# A nanobody against a stress-response A/B barrel protein

How could a nanobody grip a surface with so many small, nonpolar side chains? That was the problem posed by this site on a stress-response A/B barrel domain-containing protein from Actinomycetes. A helical stretch bearing the target's Gly70, Ala71, Pro73, Val76 and Ile79 offered few polar handles, although Glu81 and Arg82 supplied charges and nearby strands presented Lys90 and Phe92. Every structure and outcome described here was predicted, and none was measured.

Target sequence: MTVHMGMLTLVETSTLADRESIRDGLEALVGVVPGLEKADVHFDLGLKDGNAALVFAMTFDSEESWRGYGAHPAHVAVIQERIAPVLASKSFVQIDGPLA

Starting nanobody: QVQLVESGGGLVQAGDSLRVSCAGSGFTFSDAVGGWFRQAPGKEREFVASILQDEKTDYADSVRGRFTISRDNAESMMYLQMNSLKPEDTAVYYCAAYQVSEDDDDWGKIILYWGQGTQVTVSS

Structure prediction before any mutation:
Amino acid sequence: MTVHMGMLTLVETSTLADRESIRDGLEALVGVVPGLEKADVHFDLGLKDGNAALVFAMTFDSEESWRGYGAHPAHVAVIQERIAPVLASKSFVQIDGPLA
Amino acid sequence: QVQLVESGGGLVQAGDSLRVSCAGSGFTFSDAVGGWFRQAPGKEREFVASILQDEKTDYADSVRGRFTISRDNAESMMYLQMNSLKPEDTAVYYCAAYQVSEDDDDWGKIILYWGQGTQVTVSS
């Protein structure tokens, strides 16, 4: 299993609705993108200034499935419509799964 | 300028077939991933079908076995053949295209192009 994790920092003008839109879009990819088994998306608690706005963990059955996810139009649509308009920065890692 | 133009939408009866088309211009069509999405009134746009540069396809479960996506790179066309149409297939259908970036971590530079949409209405 391969887990693709990311932390997204959003622009200051972003809202709770923007974070919810991103979460809903990423969660909706399960059952659409081949090999995507799970999408875990959580919002930052706001306990310190400067934190990322949210974290996601996308669990794939294989590295090959993760590579296909990048090109899948459903994923690209989530990026272009929900993430890119409010994105300030991002950080990614791919690790062995599953997460505990 | 990149353009995608849909055609072939209309009003049909449940059980009918309909073919919608997407004409692309202003980019190298054979390098692009193609897709169809749809949006019903009051709902978010949803994925319907995709076709890769090598013509590998994928479909939403709600249309699998009824809809067929295809492409003609020589004519810069993409098609969606919709068979056994149901009232719940009523939506505006949008074609989409983009070139896959080798570095998909550069999300600010990914450009997904959309057509204007074509209305498909299926009456019972």

Residues were numbered sequentially along each chain, without an antibody numbering scheme. Every replacement was made in the nanobody, and each mutant was compared with the template, the best design up to that point.

## 1. p.Tyr98Trp

The binder's Tyr98, in CDR3, hydrogen-bonded to the backbone of target Ala71 and rested against Ala71, Pro73 and Val76. With tryptophan there, computed binding went down, and the starting design remained the template. No reliable pose emerged, so poor fit of the larger ring was only a guess.

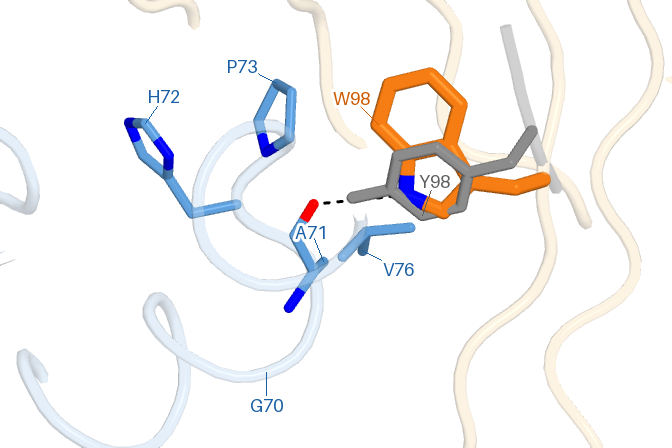
The p.Tyr98Trp replacement near Ala71, Pro73 and Val76, with the old side chain gray, the new one orange and target residues blue. Here and below, any dashes link polar atoms that lie close in one sampled model; the text counts only contacts that most of the models share.

## 2. p.Trp107Val

Trp107 of CDR3 lay against the target's Ile79, Ile83, Lys90 and Phe92. The valine mutant was a poorer predicted binder and was dropped. Its placement was uncertain, but a small branched side chain probably could not cover the greasy surface spanned by an indole ring.

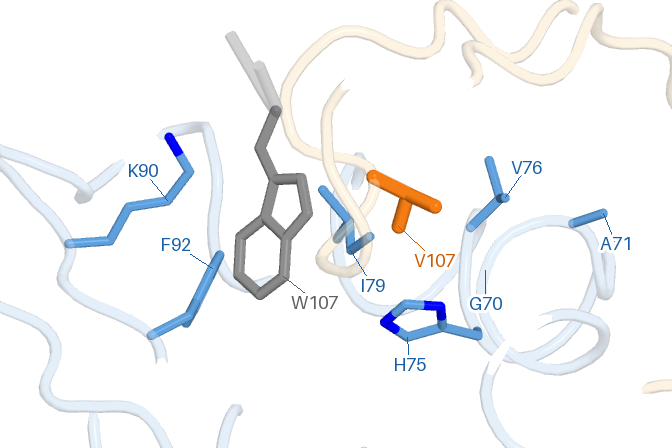
The p.Trp107Val mutant laid onto the earlier design's pose, near target Ile79, Lys90 and Phe92.

## 3. p.Tyr98Arg

Arginine took the place of Tyr98, the ring over target Ala71, Pro73 and Val76. Predicted binding was essentially unchanged, and the template stayed. Arg98 touched only Val76, while the binder's Trp114 gained a hydrogen bond to target Gln80, which may have offset the lost contacts.

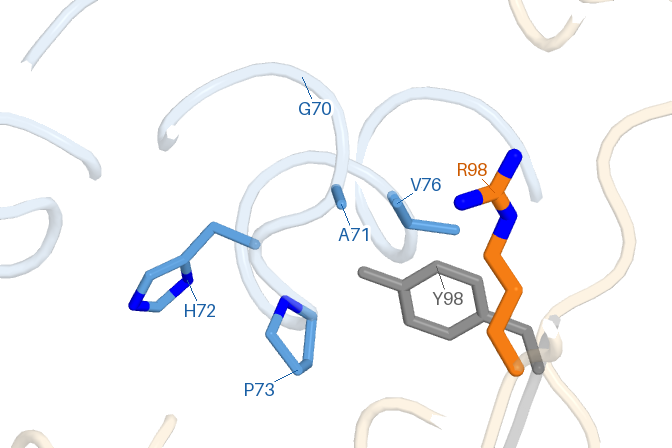
The p.Tyr98Arg replacement beside target Ala71, Pro73 and Val76.

## 4. p.Val33His

In CDR1, Val33 sat against target Pro73. The histidine mutant was predicted to bind far better and became the template. His33 itself only grazed Ala71. Elsewhere, the binder's Phe47 gained contact with Pro73 and its Ile110 with Ile79, while its Phe37 left Ala77. The benefit may have come from this reseating, since histidine's own contact hardly explained it.

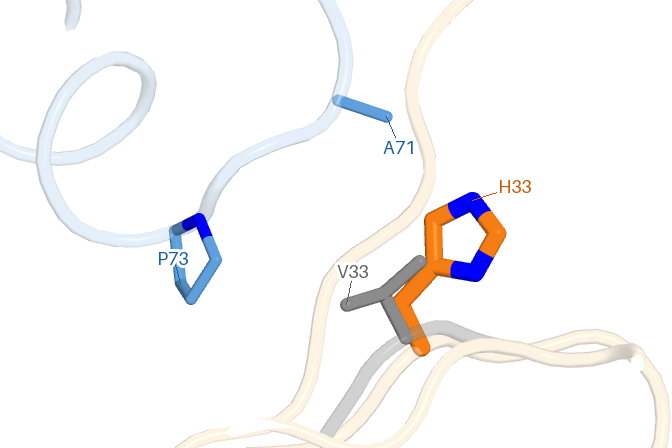
The p.Val33His replacement with target Ala71 and Pro73.

## 5. p.Ile111Gln

Ile111 in CDR3 only brushed target Gln80. Glutamine was favored by the calculation, and this mutant, retaining His33, became the template. Gln111 touched Gln80 just as lightly, so contacts did not explain the gain. A polar amide may simply have suited a position with little target surface to cover it.

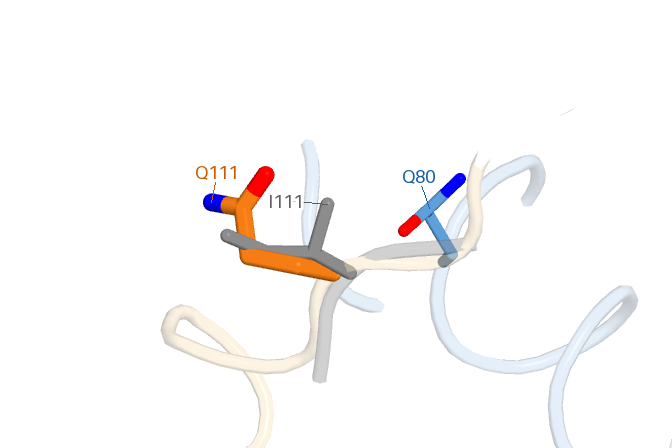
The p.Ile111Gln replacement next to target Gln80.

## 6. p.Tyr98Phe

This replacement removed the hydroxyl from Tyr98, which bonded to the target's Ala71 backbone and leaned on Pro73 and Val76. Predicted binding was reduced, so tyrosine stayed. Phe98 lay against all three residues but made no hydrogen bond. That bond probably contributed in the context of an aromatic ring, although the arginine mutant had managed without it.

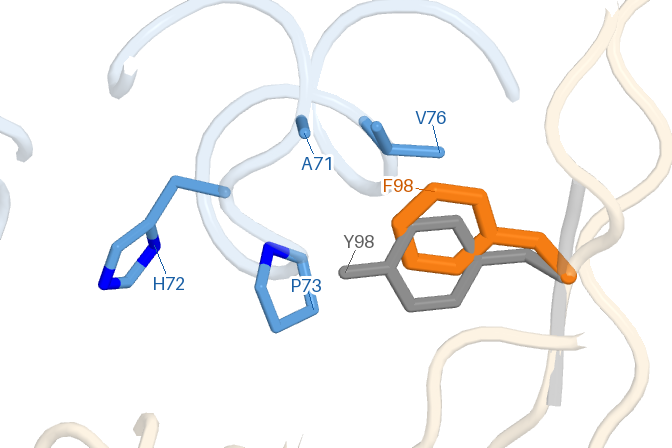
The p.Tyr98Phe replacement against target Ala71, Pro73 and Val76.

## 7. p.Ser50Asn

Ser50 of CDR2 touched target Pro73. Asparagine left computed binding about level and was not adopted. Asn50 made the same contact, and a proline ring offered its amide no hydrogen-bonding partner, so there was probably little to gain.

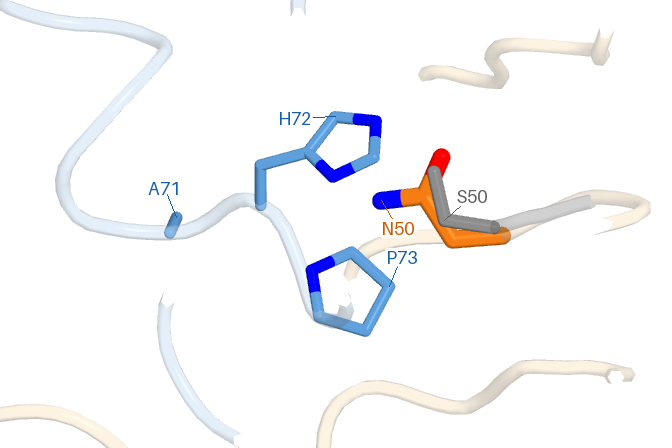
The p.Ser50Asn replacement near target Ala71, His72 and Pro73.

## 8. p.Asp104Pro

Asp104 in CDR3 had no lasting contact with the target. With proline, computed binding went up, and the mutant became the template, keeping His33 and Gln111. Pro104 settled against target Trp66 and Gly70. The binder's Val100 also reached Ala71, while its Asp105 picked up contact with Phe92 and a hydrogen bond to Gln94. Proline plausibly supplied a compact nonpolar surface and, by restricting the backbone, helped position its neighbors.

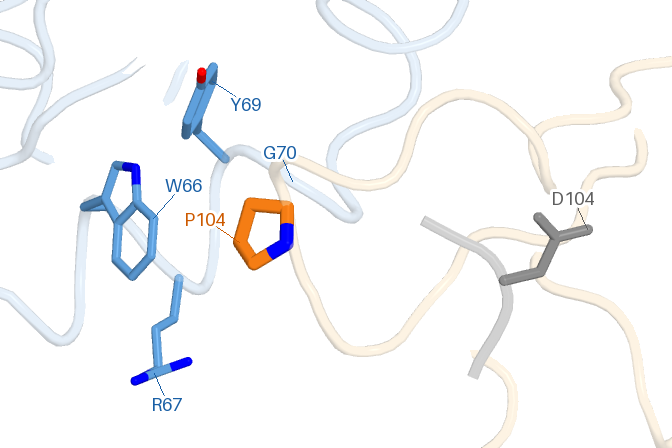
The p.Asp104Pro replacement near target Trp66 and Gly70, with the old binder laid onto the new pose.

## 9. p.Ile110Val

Ile110 of CDR3 rested on target Ile79. Shortening it to valine made no appreciable difference to predicted binding, and isoleucine was retained. Val110 still reached Ile79, suggesting that the extra carbon was dispensable.

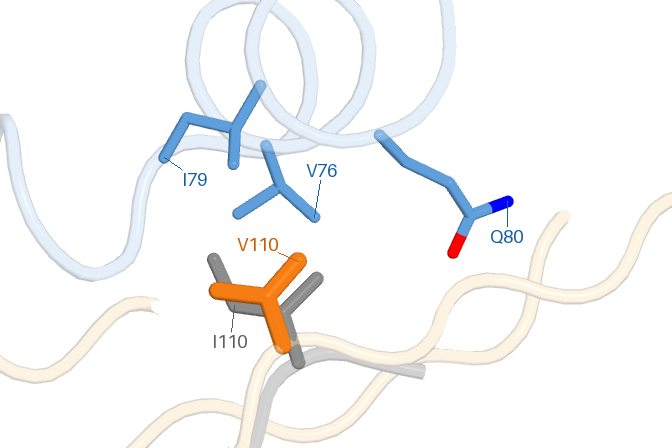
The p.Ile110Val replacement beside target Val76, Ile79 and Gln80.

## 10. p.Asp58Asn

In CDR2, Asp58 lay against target Pro34 and hydrogen-bonded to His72. The calculation neither favored nor disfavored asparagine, and the template stood. Asn58 only skimmed both residues. Apparently neither the charge nor the hydrogen bond was essential when the side chain kept a similar size.

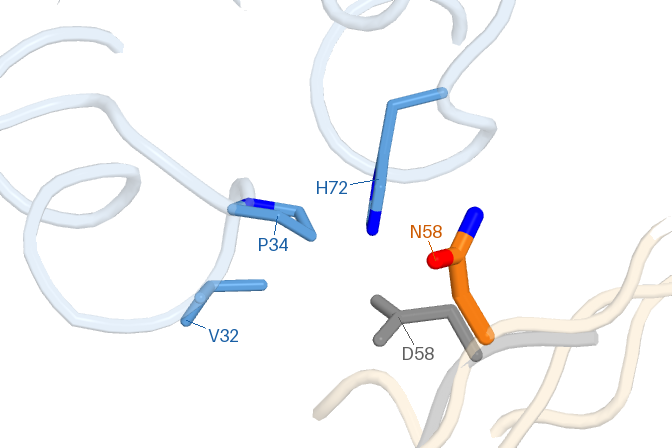
The p.Asp58Asn replacement with target Val32, Pro34 and His72.

## 11. p.Ile110Trp

Tryptophan was substituted for Ile110, the neighbor of target Ile79. This mutant was a far poorer predicted binder and was discarded. Trp110 touched both Val76 and Ile79, but the binder's Asp105 lost its hydrogen bond to Gln94. The rigid, bulky ring may have displaced CDR3, costing more than the added contact returned.

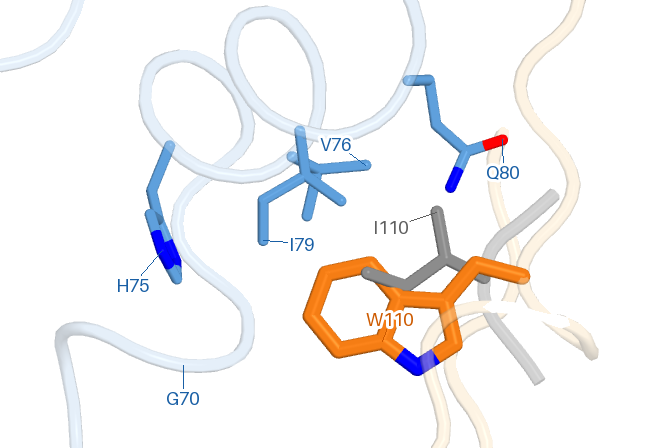
The p.Ile110Trp replacement near target Val76, Ile79 and Gln80.

## 12. p.Asp105Asn

Asp105 of CDR3 lay on target Phe92 and hydrogen-bonded to Gln94 and, through backbone, to Lys90. With asparagine, predicted binding was about the same, and aspartate stayed. Asn105 kept the Phe92 contact and the Gln94 bond, though not the Lys90 bond. A neutral amide could also pair with glutamine, which probably made the charge unnecessary.

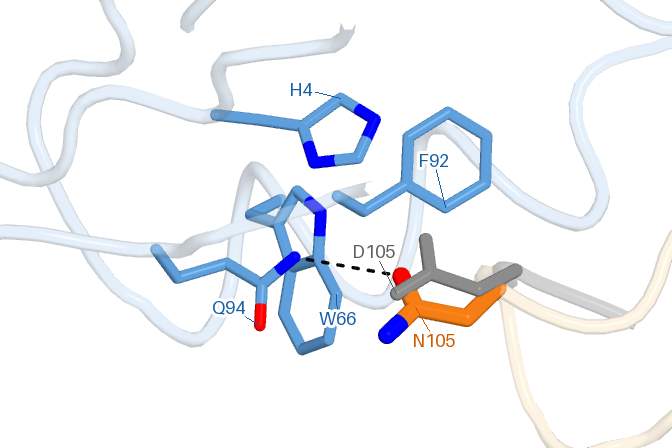
The p.Asp105Asn replacement facing target Phe92 and Gln94.

## 13. p.Pro104Lys

Pro104, seated against target Trp66 and Gly70, was changed to lysine. The mutant was predicted to bind worse, so proline was kept. Lys104 merely grazed Arg67, and the bond from the binder's Asp105 to Gln94 disappeared. Like the original aspartate, lysine probably lacked proline's compact fit and backbone restraint, and a positive charge near arginine may have added a penalty.

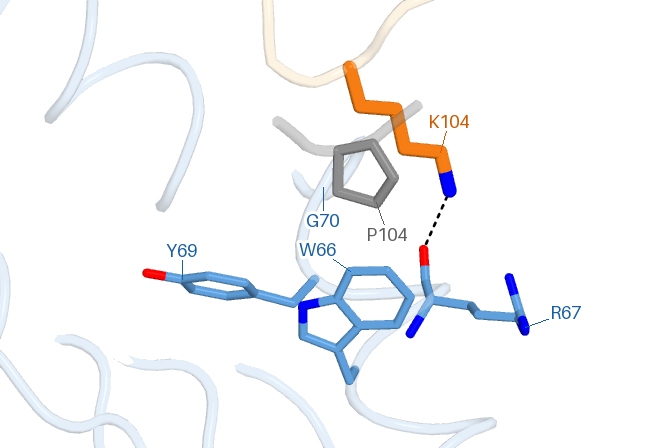
The p.Pro104Lys replacement near target Trp66, Arg67 and Gly70.

## 14. p.Tyr98Gln

Glutamine replaced Tyr98, which combined a bond to the target's Ala71 backbone with packing on Pro73 and Val76. Computed binding went down sharply, and the template was kept. Gln98 preserved the bond and the Val76 contact but lost Pro73. The binder's Phe37 and Phe47 also left Pro73, gaining Ala77 and Ala74 respectively, while its Leu52 moved onto Pro73 and its Val100 left Ala71.

The hydrogen bond alone was evidently insufficient, and the ring may have helped organize the surrounding packing. Arginine had been tolerated without a ring, but in an earlier template and with a new bond elsewhere.

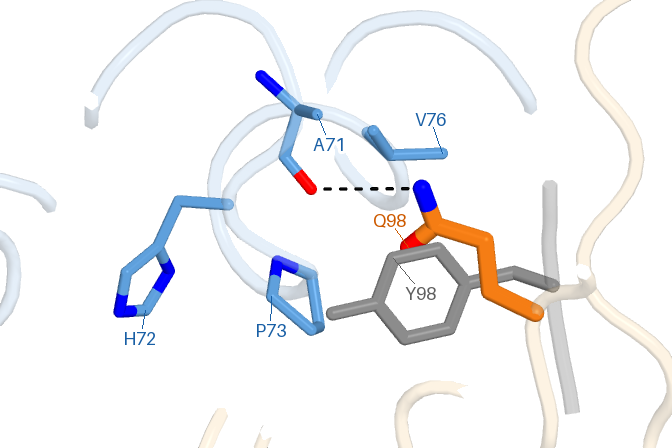
The p.Tyr98Gln replacement beside target Ala71, Pro73 and Val76.

## 15. p.Ile110Met

Methionine was tried in place of Ile110, which contacted target Ile79. Predicted binding was effectively unchanged, and isoleucine remained. Met110 reached Val76 and Ile79, as tryptophan had, but the binder's Asp105 kept its bond to Gln94. A flexible chain could presumably adapt where a rigid ring could not.

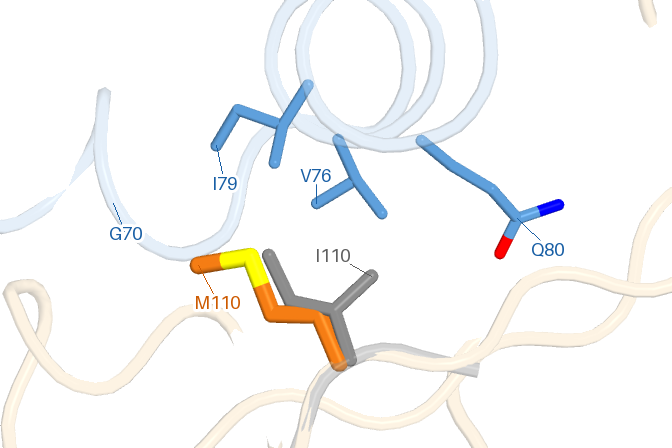
The p.Ile110Met replacement against target Val76 and Ile79.

## 16. p.Asp58Tyr

Asp58, the partner of target Pro34 and His72, was exchanged for tyrosine. The mutant was strongly disfavored by the calculation and was set aside. Tyr58 touched Pro34 but made no bond to His72. Because asparagine had lost that bond without penalty, the bulk of the ring was the likelier cause.

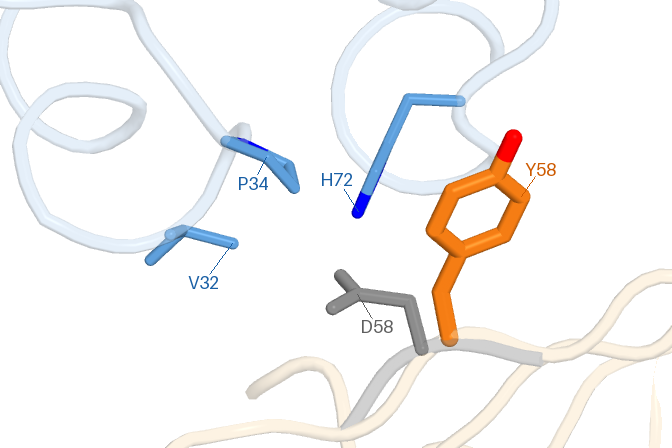
The p.Asp58Tyr replacement near target Val32, Pro34 and His72.

## 17. p.Trp107Val

Valine was tested again at Trp107, which in this template contacted target Leu8, Ile79, Ile83, Leu87, Lys90 and Phe92. Predicted binding was reduced, and tryptophan stayed. Val107 touched Ile79, Ala84 and Leu87 but none of the strand residues. The binder's Asp105 gave up its bond to Gln94 for a bond and packing with His4, and its Leu52 reached Ala71. Valine seemed too small to bridge helix and strands.

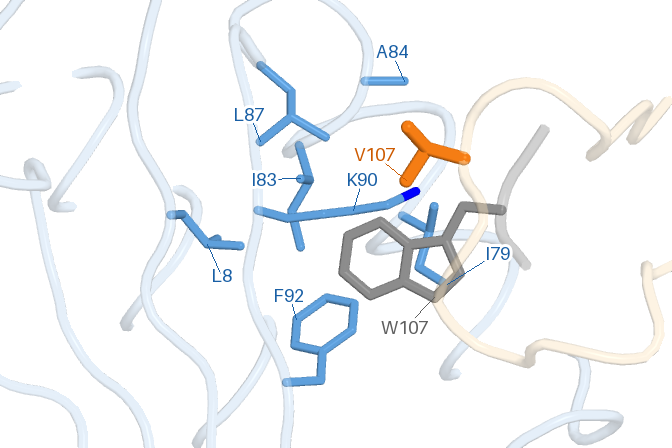
The p.Trp107Val replacement among target Leu8, Ile79, Ile83, Leu87 and Phe92.

## The resulting design

The best design carried p.Val33His, p.Ile111Gln and p.Asp104Pro. It was predicted to bind far better than the starting nanobody, with a confidently modelled interface.

Final nanobody: QVQLVESGGGLVQAGDSLRVSCAGSGFTFSDAHGGWFRQAPGKEREFVASILQDEKTDYADSVRGRFTISRDNAESMMYLQMNSLKPEDTAVYYCAAYQVSEDPDDWGKIQLYWGQGTQVTVSS

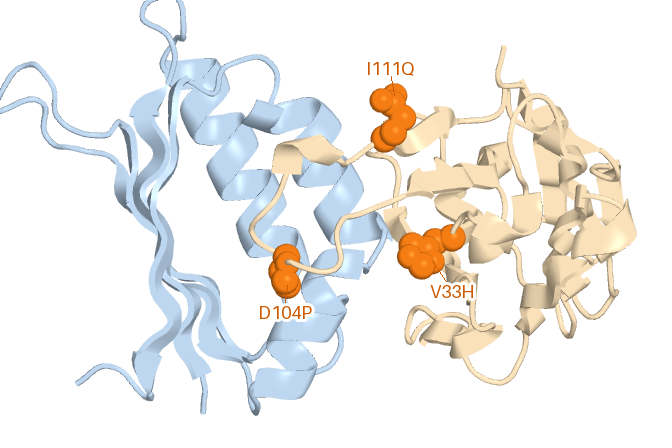
The whole final complex, with the target pale blue, the binder pale orange and side chains that differ from the start as orange spheres.

## What this target wants from a binder

The predictions favored large aromatic side chains at two binder positions. Trp107 spanned the hydrophobic patch around target Ile79, Ile83 and Phe92, and Tyr98 paired a ring over Pro73 and Val76 with a bond to the Ala71 backbone. They also favored proline at 104 against target Trp66 and Gly70, histidine over valine at 33, and glutamine over isoleucine at 111, the last two for reasons that remained uncertain.

Elsewhere in the binder, the calculations accepted a moderate, nonaromatic hydrophobic residue at 110, aspartate or asparagine at 58 and 105, and serine or asparagine at 50. The binder's Phe37 and Phe47 covered the Pro73 region, and its Glu44 and Arg45 formed salt bridges with target Arg82 and Glu81, respectively, but none of these was varied.

By the same predictions, the changes to avoid were bulky rings at 58 or 110, charged residues in place of Pro104, shrinking Trp107 to valine, and exchanging Tyr98 for tryptophan, phenylalanine or glutamine.